A tryptophan, on a strand next to an isoleucine, was the landmark of this site on a bacterial protein containing a putative ATP-dependent zinc protease domain. The binder was a nanobody, numbered sequentially along its chain. All structures here were modeled, so every effect on binding is a prediction rather than a measurement.

Target sequence: MKILKQPPKTTIGWREWATLPELGIDLIKTKVDTGARTSALHAFALNPFTENGKNKIRFDIHPFQHNTDKVITCTADVIDIRWITDSGGHSEQRYVIKTPLTLAGITWPIEVTLTERDTMLFRMLLGRSAIRRRYIVDPARSFITKKGKV

Starting nanobody, the first parent sequence: QVQLVESGGGSVQAGGSLRLSCAASGQSLSNYNVGWFRQAPGKEREGVAALYQIVGMTYYADSVKGRFTVSLDNAKNTVYLQMNSLKPEDTALYYCAAWDLGSPRARSSSGGTYWGQGTQVTVSA

The two are predicted to dock like this:
């Protein structure tokens, strides 16, 4: 059996504020979803394009819960199209982007699926791939990292 | 308006090959994402293979990678699914679809998704 070395893990709550700096999203409320491998971001107006041989996508998000007045337009690299089953059991192909996440003082690249379904109480869900190796989740606590006043 | 007609289904023994065709009329398939879906009895429809034309990506379900190949012949306005090394688990009704270039997914209702009526593939042990 191979013993894996891992950095010390930071404790986070089941929901936290995070930043997606390359998407221009200063604060977004996230929910930990250990039932999903890959993180999800609620997005609309999906417009894929190619630029200098790179596959990219332009999309819009509503960064604040229960608020459709603020729209942020984002651009990211498309790294995959992946078959994803959501929490309601519905399966679909989604674009997958790769972008840095800042959470609890740690910034590192994560994979994020773009979902058009507006059935989420959170604009962003953090899947296991975004959490493992870096975080331990305390399901009894919320917003325990020193973050946002939004 | 796009009409899609699948053909090439049938019965084959495990390890065999089939080539499905989906001929389109009404509009050029170059204006759509195109792909193949399948539904086995008692199961939900699943994506098998697709061509995402703007980003130049091809999707394959993990269960068919290395065995199936999707391709598009623009001159014949026909999308193909070459199925090699077939397994009994590939038995299903296979549908082709054409959908909006911006969307990653085909929708079962409204929204510019066109579906064929399906062609049956049966793989015996």
């Amino acid at each position: 059996m191979k013993i894996l070395k891992q950095p010390p893990k930071t404790t986070i709550g089941w929901r936290e504020w995070a930043t997606l700096p390359e998407l221009g999203i200063d604060l977004i409320k996230t929910k930990v979803d250990t039932g999903a491998r890959t993180s999800a971001l609620h997005a609309f107006a999906l417009n894929p394009f190619t630029e200098n041989g790179k596959n990219k996508i332009r999309f819009d998000i509503h960064p604040f819960q229960h608020n459709t007045d603020k729209v942020i337009t984002c651009t990211a690299d498309v790294i995959d199209i992946r078959w994803i089953t959501d929490s309601g059991g519905h399966s679909e192909q989604r674009y997958v982007i790769k972008t840095p996440l800042t959470l609890a003082g740690i910034t590192w690249p994560i994979e994020v699926t773009l979902t058009e379904r507006d059935t989420m109480l959170f604009r962003m869900l953090l899947g296991r791939s975004a959490i493992r190796r870096r975080y331990i989740v305390d399901p009894a606590r919320s917003f325990i990292t020193k973050k946002g006043k939004v | 308006q796009v009409q899609l007609v699948e053909s090439g289904g049938g019965s084959v023994q495990a390890g065999g090959s089939l080539r499905l065709s989906c001929a389109a009329s009404g509009q050029s398939l170059s204006n759509y994402n195109v792909g193949w879906f399948r539904q086995a009895p008692g199961k939900e429809r699943e994506g098998v293979a697709a061509l995402y034309q703007i980003v130049g990506m091809t999707y394959y379900a993990d269960s068919v990678k290395g065995r199936f190949t999707v391709s598009l012949d623009n001159a014949k306005n026909t999308v193909y699914l070459q199925m090699n090394s077939l397994k009994p688990e590939d038995t299903a009704l296979y549908y082709c679809a054409a959908w909006d270039l911006g969307s990653p997914r085909a929708r079962s209702s409204s929204g510019g998704t066109y579906w064929g009526q399906g062609t049956q593939v049966t793989v015996s042990a």

## Design 1: G102N/R105F

In the binder's CDR3, G102 made a backbone hydrogen bond to target Y95, and R105 formed a salt bridge with target E92. Predicted binding of G102N/R105F showed a gain over the parent sequence, and both substitutions were carried forward. N102 kept the bond and reached target P48, while F105 lay against E92 and Q93. Added surface contact may have outweighed the lost salt bridge, though neither substitution was tested alone.

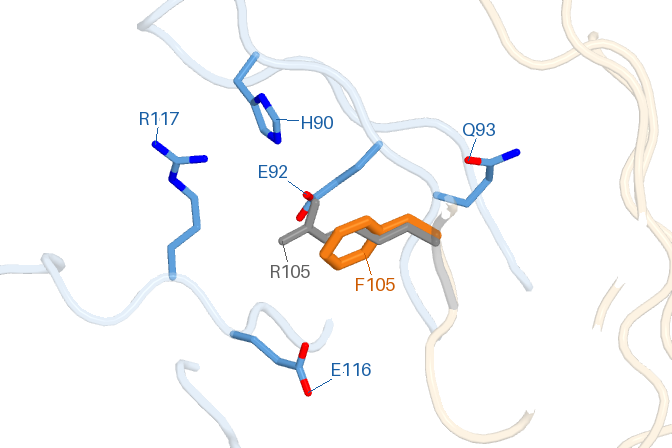
R105F near target E92 and Q93, with the old side chain gray, the new one orange and target residues blue. Here and below, any dashes link polar atoms that lie close in one sampled model; the text counts only contacts that most of the models share.

## Design 2: Y59W/P104Q

Y59 in CDR2 rested on target W83 and Q93, and P104 in CDR3 met target L46, Q93, R94 and Y95. After Y59W/P104Q, the binder was predicted to hold on far more loosely than the parent sequence. W59 added target I81 and Q104 bonded to the target backbone at Y95 and L114, but binder N102 lost its bond to Y95. Either larger side chain could have disturbed the fit.

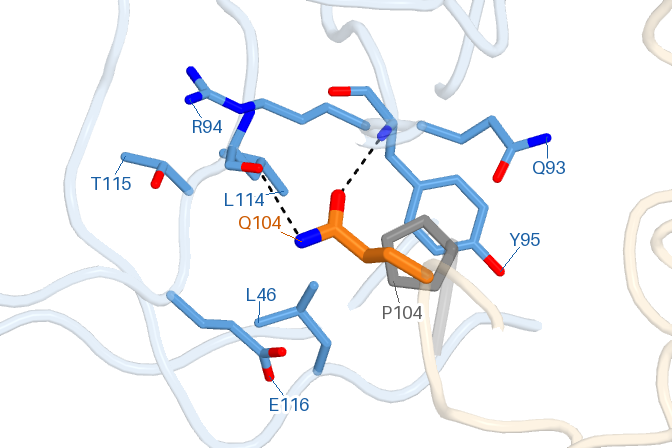
P104Q beside target L46, R94, Y95 and L114.

## Design 3: P104A

P104A removed the ring that lay against target L46 and Q93 to Y95. It was predicted to be about as effective a binder as the parent sequence, and proline stayed. A104 retained R94 and Y95 while binder N102 picked up L46, suggesting that a small side chain was enough.

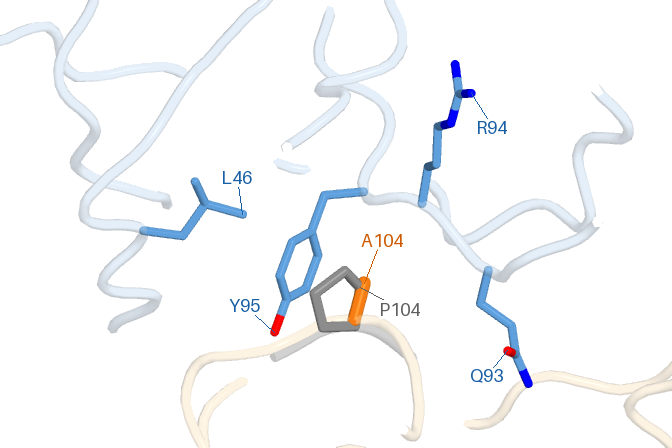
P104A with target L46, Q93, R94 and Y95.

## Design 4: N102A/F105Y

Binder N102 touched target P48 and bonded to Y95, while F105 covered target E92 and Q93. For predicted binding, N102A/F105Y was inconsequential, and it was not kept. A102 lost P48 but preserved the backbone bond, and Y105 added a hydrogen bond to target E116. The effects may both have been small, or may have canceled.

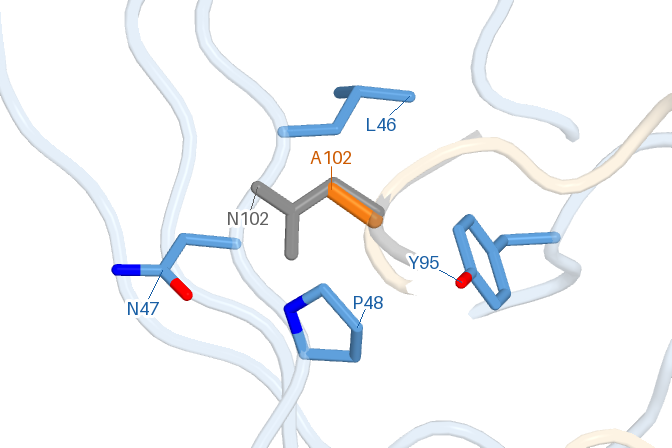
N102A near target P48 and Y95.

## Design 5: Y59D

Y59D replaced the binder ring resting on target W83 and Q93. It was predicted to be unfavorable relative to the parent sequence. D59 hydrogen-bonded to both residues, but those bonds apparently did not make up for the lost ring contact.

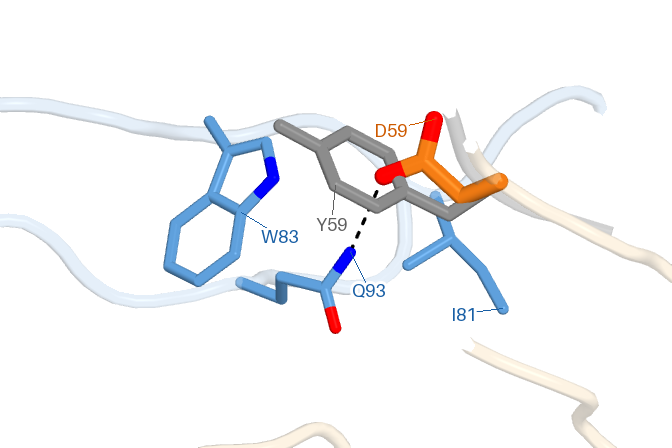
Y59D facing target I81, W83 and Q93.

## Design 6: V55L

In CDR2, binder V55 touched the target's N55 and made a backbone hydrogen bond to it. Modeled binding of the V55L variant was stronger than that of the parent sequence, which it replaced. Leucine kept those contacts and extended to target P48, F49, V78 and Y95, although binder M57 lost target I79. The longer side chain probably filled a hydrophobic patch beyond valine's reach.

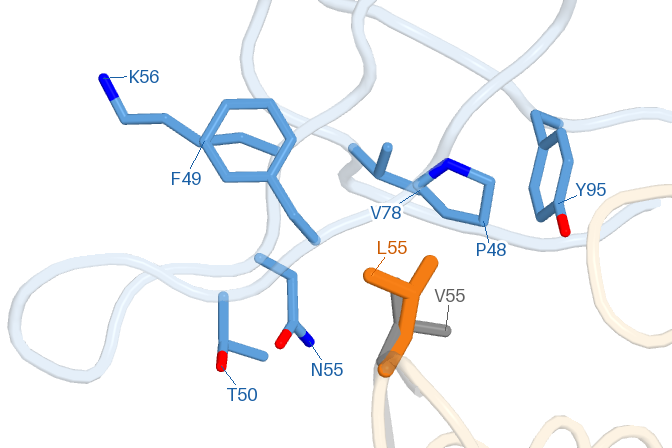
V55L among target P48, F49, N55, V78 and Y95.

## Design 7: N102D

N102D put a charge on the binder residue that touched target P48 and bonded to Y95. The predicted result was a loss relative to the parent sequence. The backbone bond survived, but the P48 contact went, and binder Y52 parted from target Q93 and Y95. Since alanine had also lost P48 without a net penalty, albeit alongside F105Y, the likelier cost was a carboxylate beside nonpolar surface.

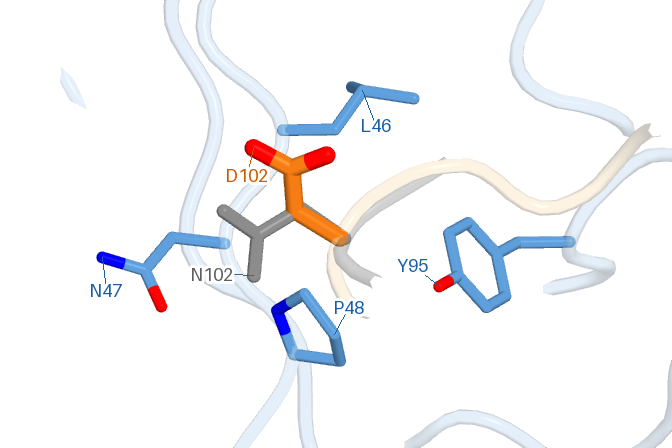
N102D near target L46, P48 and Y95.

## Design 8: N33D

N33, in the binder's CDR1, only grazed target Y95. After N33D, the binder was expected to hold the target far more loosely than the parent sequence did. The model could not place this variant reliably. A charge at the interface may have been costly, or the loops may have needed asparagine for support, but the contacts did not explain the drop.

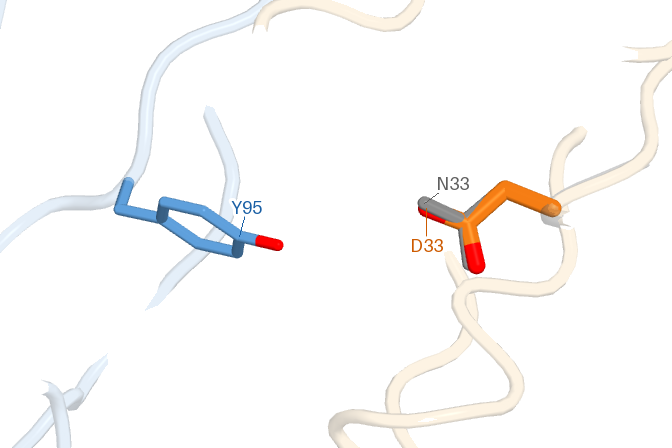
N33D near target Y95, with the variant laid onto the parent's pose.

## Design 9: A106P

A106 in CDR3 made only marginal contact with target S91 and E92. A106P was a stronger predicted binder and became the parent sequence. Proline had no consistent target contact itself. Elsewhere, binder F37 met target Q93, and F105 and R107 engaged target E92, while Y52 lost Q93 and Y95. Proline restricts the backbone, so it may have held CDR3 in a suitable shape.

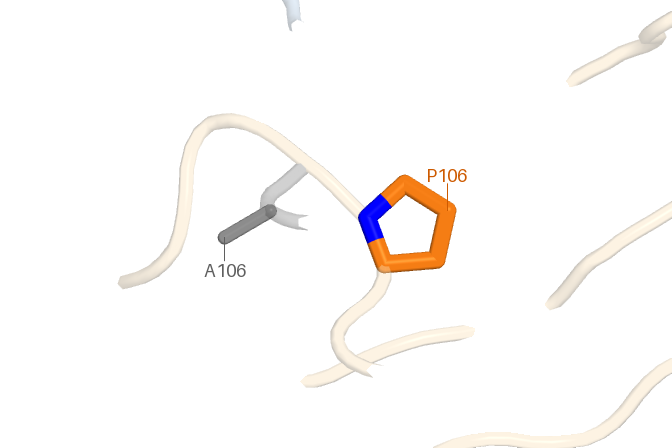
A106P, with the old binder laid onto the new pose and no target residue close enough to draw.

## Design 10: Y52R

Y52 in CDR2 now leaned on target I81. For predicted binding, Y52R was very harmful compared with the parent sequence. R52 still touched I81 and hydrogen-bonded to target Q93, but binder F37, L55 and M57 each lost a contact. A flexible, charged side chain was probably a poor stand-in for a ring that supported the surrounding interface.

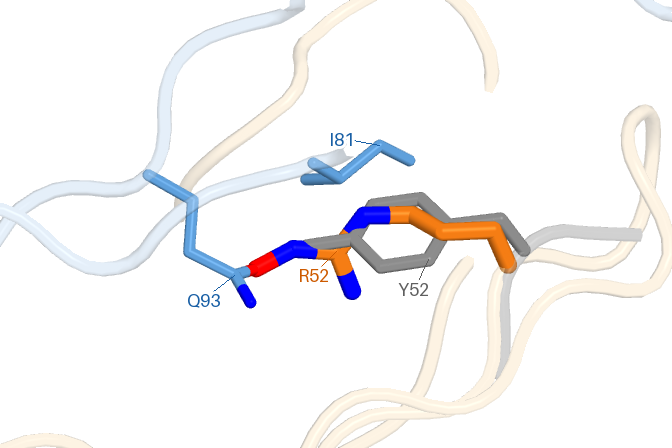
Y52R beside target I81 and Q93.

## Design 11: Y59E/R107H

Binder Y59 lay on target W83 and Q93, and R107 in CDR3 formed salt bridges with target E92 and E116. Y59E/R107H was unfavorable for modeled binding relative to the parent sequence. E59 touched target I81 but sat near the like-charged D80, and H107 made only a hydrogen bond to E116. Binder L55 also lost its backbone bond. Repulsion, the missing ring and the lost salt bridges could all have contributed.

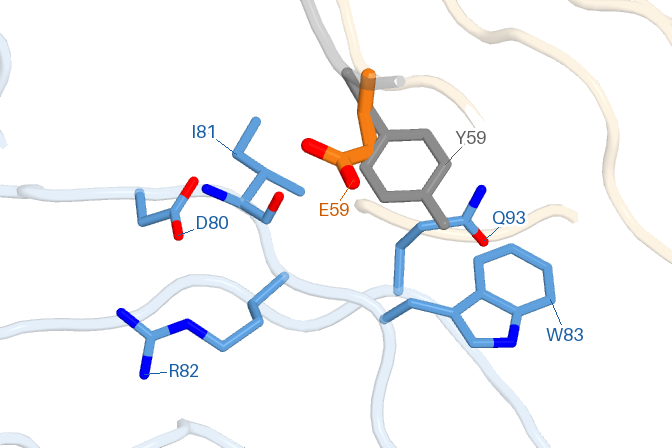
Y59E near target D80, I81, W83 and Q93.

## Design 12: L55R/S103R

Binder L55 occupied the patch around target P48, F49, V78 and Y95, while S103 in CDR3 skimmed target Y95 and E116. Computed binding of L55R/S103R was far weaker than that of the parent sequence, and no dependable binding position emerged. A charge in the hydrophobic patch was a plausible cause, but crowding by R103 could not be excluded.

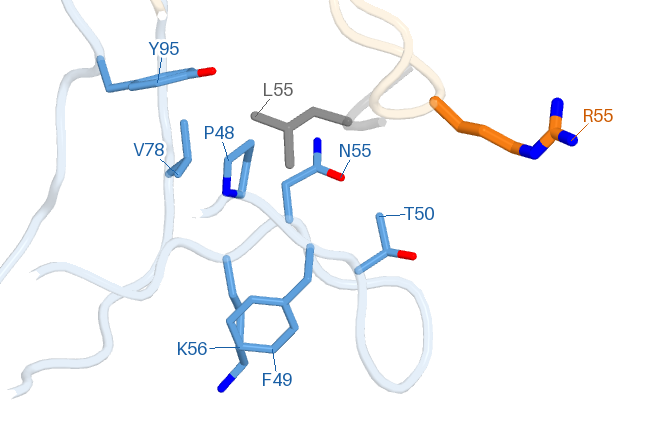
L55R near target P48, F49, V78 and Y95, with the variant laid onto the parent's pose.

## Design 13: Y52V

Y52V shortened the binder side chain that leaned on target I81. The prediction was a large loss relative to the parent sequence. V52 still reached I81, but binder F37 lost target Q93 and R107 lost its salt bridge to E92. With arginine also faring badly, this suggested that tyrosine's size and shape mattered beyond simply touching I81.

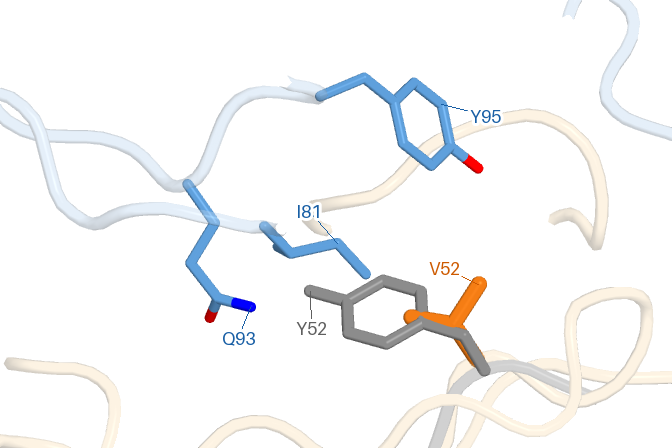
Y52V with target I81, Q93 and Y95.

## Design 14: L101F

L101 in CDR3 just brushed target P48 and Y95. After L101F, the modeled binder held on more loosely than the parent sequence. F101 made a backbone hydrogen bond to Y95, but its ring found no target partner. The contacts left the loss unexplained.

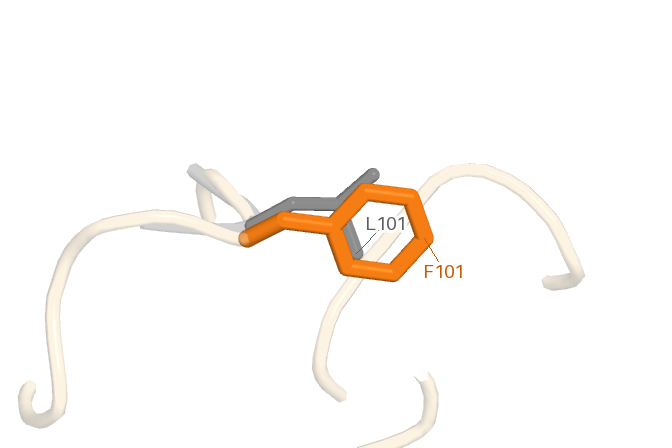
L101F, with no target residue close enough to draw.

## Design 15: R107K

Binder R107 bridged target E92 and E116. R107K was predicted to bind about as well as the parent sequence, and arginine stayed. K107 paired only with E116, so one salt bridge appeared sufficient.

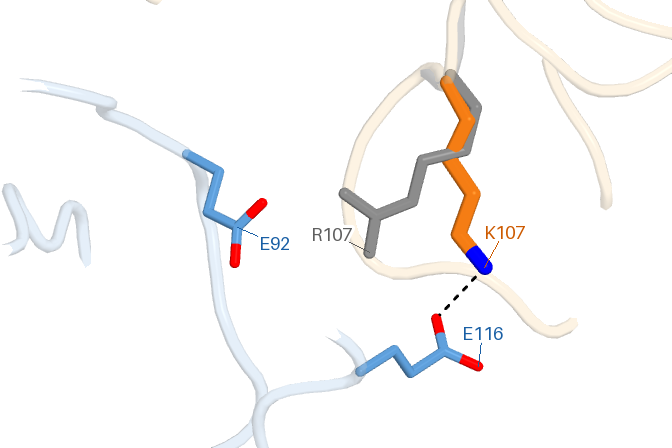
R107K near target E92 and E116.

## The final design

Design 9, carrying V55L/G102N/R105F/A106P, was the best overall. Its interface was modeled with confidence, and its predicted binding was far better than that of the starting nanobody.

Final sequence: QVQLVESGGGSVQAGGSLRLSCAASGQSLSNYNVGWFRQAPGKEREGVAALYQILGMTYYADSVKGRFTVSLDNAKNTVYLQMNSLKPEDTALYYCAAWDLNSPFPRSSSGGTYWGQGTQVTVSA

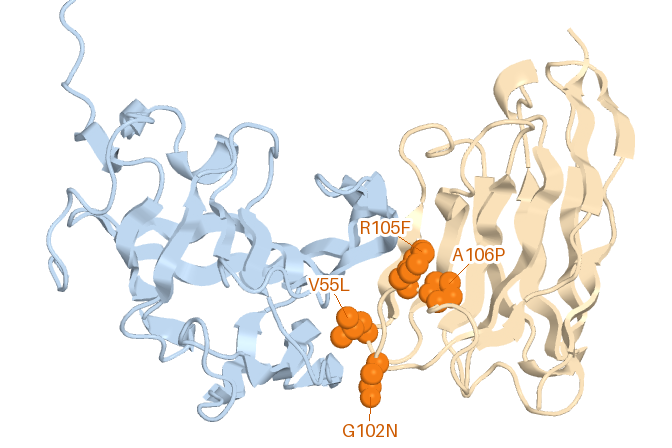
The final complex, with the target pale blue, the binder pale orange and the side chains that differ from the start as orange spheres.

## What the target wants

The predictions favored nonpolar and aromatic side chains across this largely strand-built site. In CDR2, that meant leucine at 55 for the patch at target P48, F49, V78 and Y95, tyrosine at 52 against target I81, and tyrosine at 59 over target W83 and Q93. Binder I54 and M57 filled out this surface but were never varied.

In CDR3, the models favored an uncharged residue at 102 with its backbone bonded to target Y95, proline or alanine at 104, and proline at 106. The best designs had an aromatic ring at 105 beside target E92 and Q93, and arginine or lysine at 107 facing target E116.

The predictions argued against acidic residues at binder positions 33, 59 and 102, arginine or valine at 52, and phenylalanine at 101. The pairs Y59W/P104Q and L55R/S103R also fared badly. New hydrogen bonds did not rescue designs that gave up a well-placed tyrosine.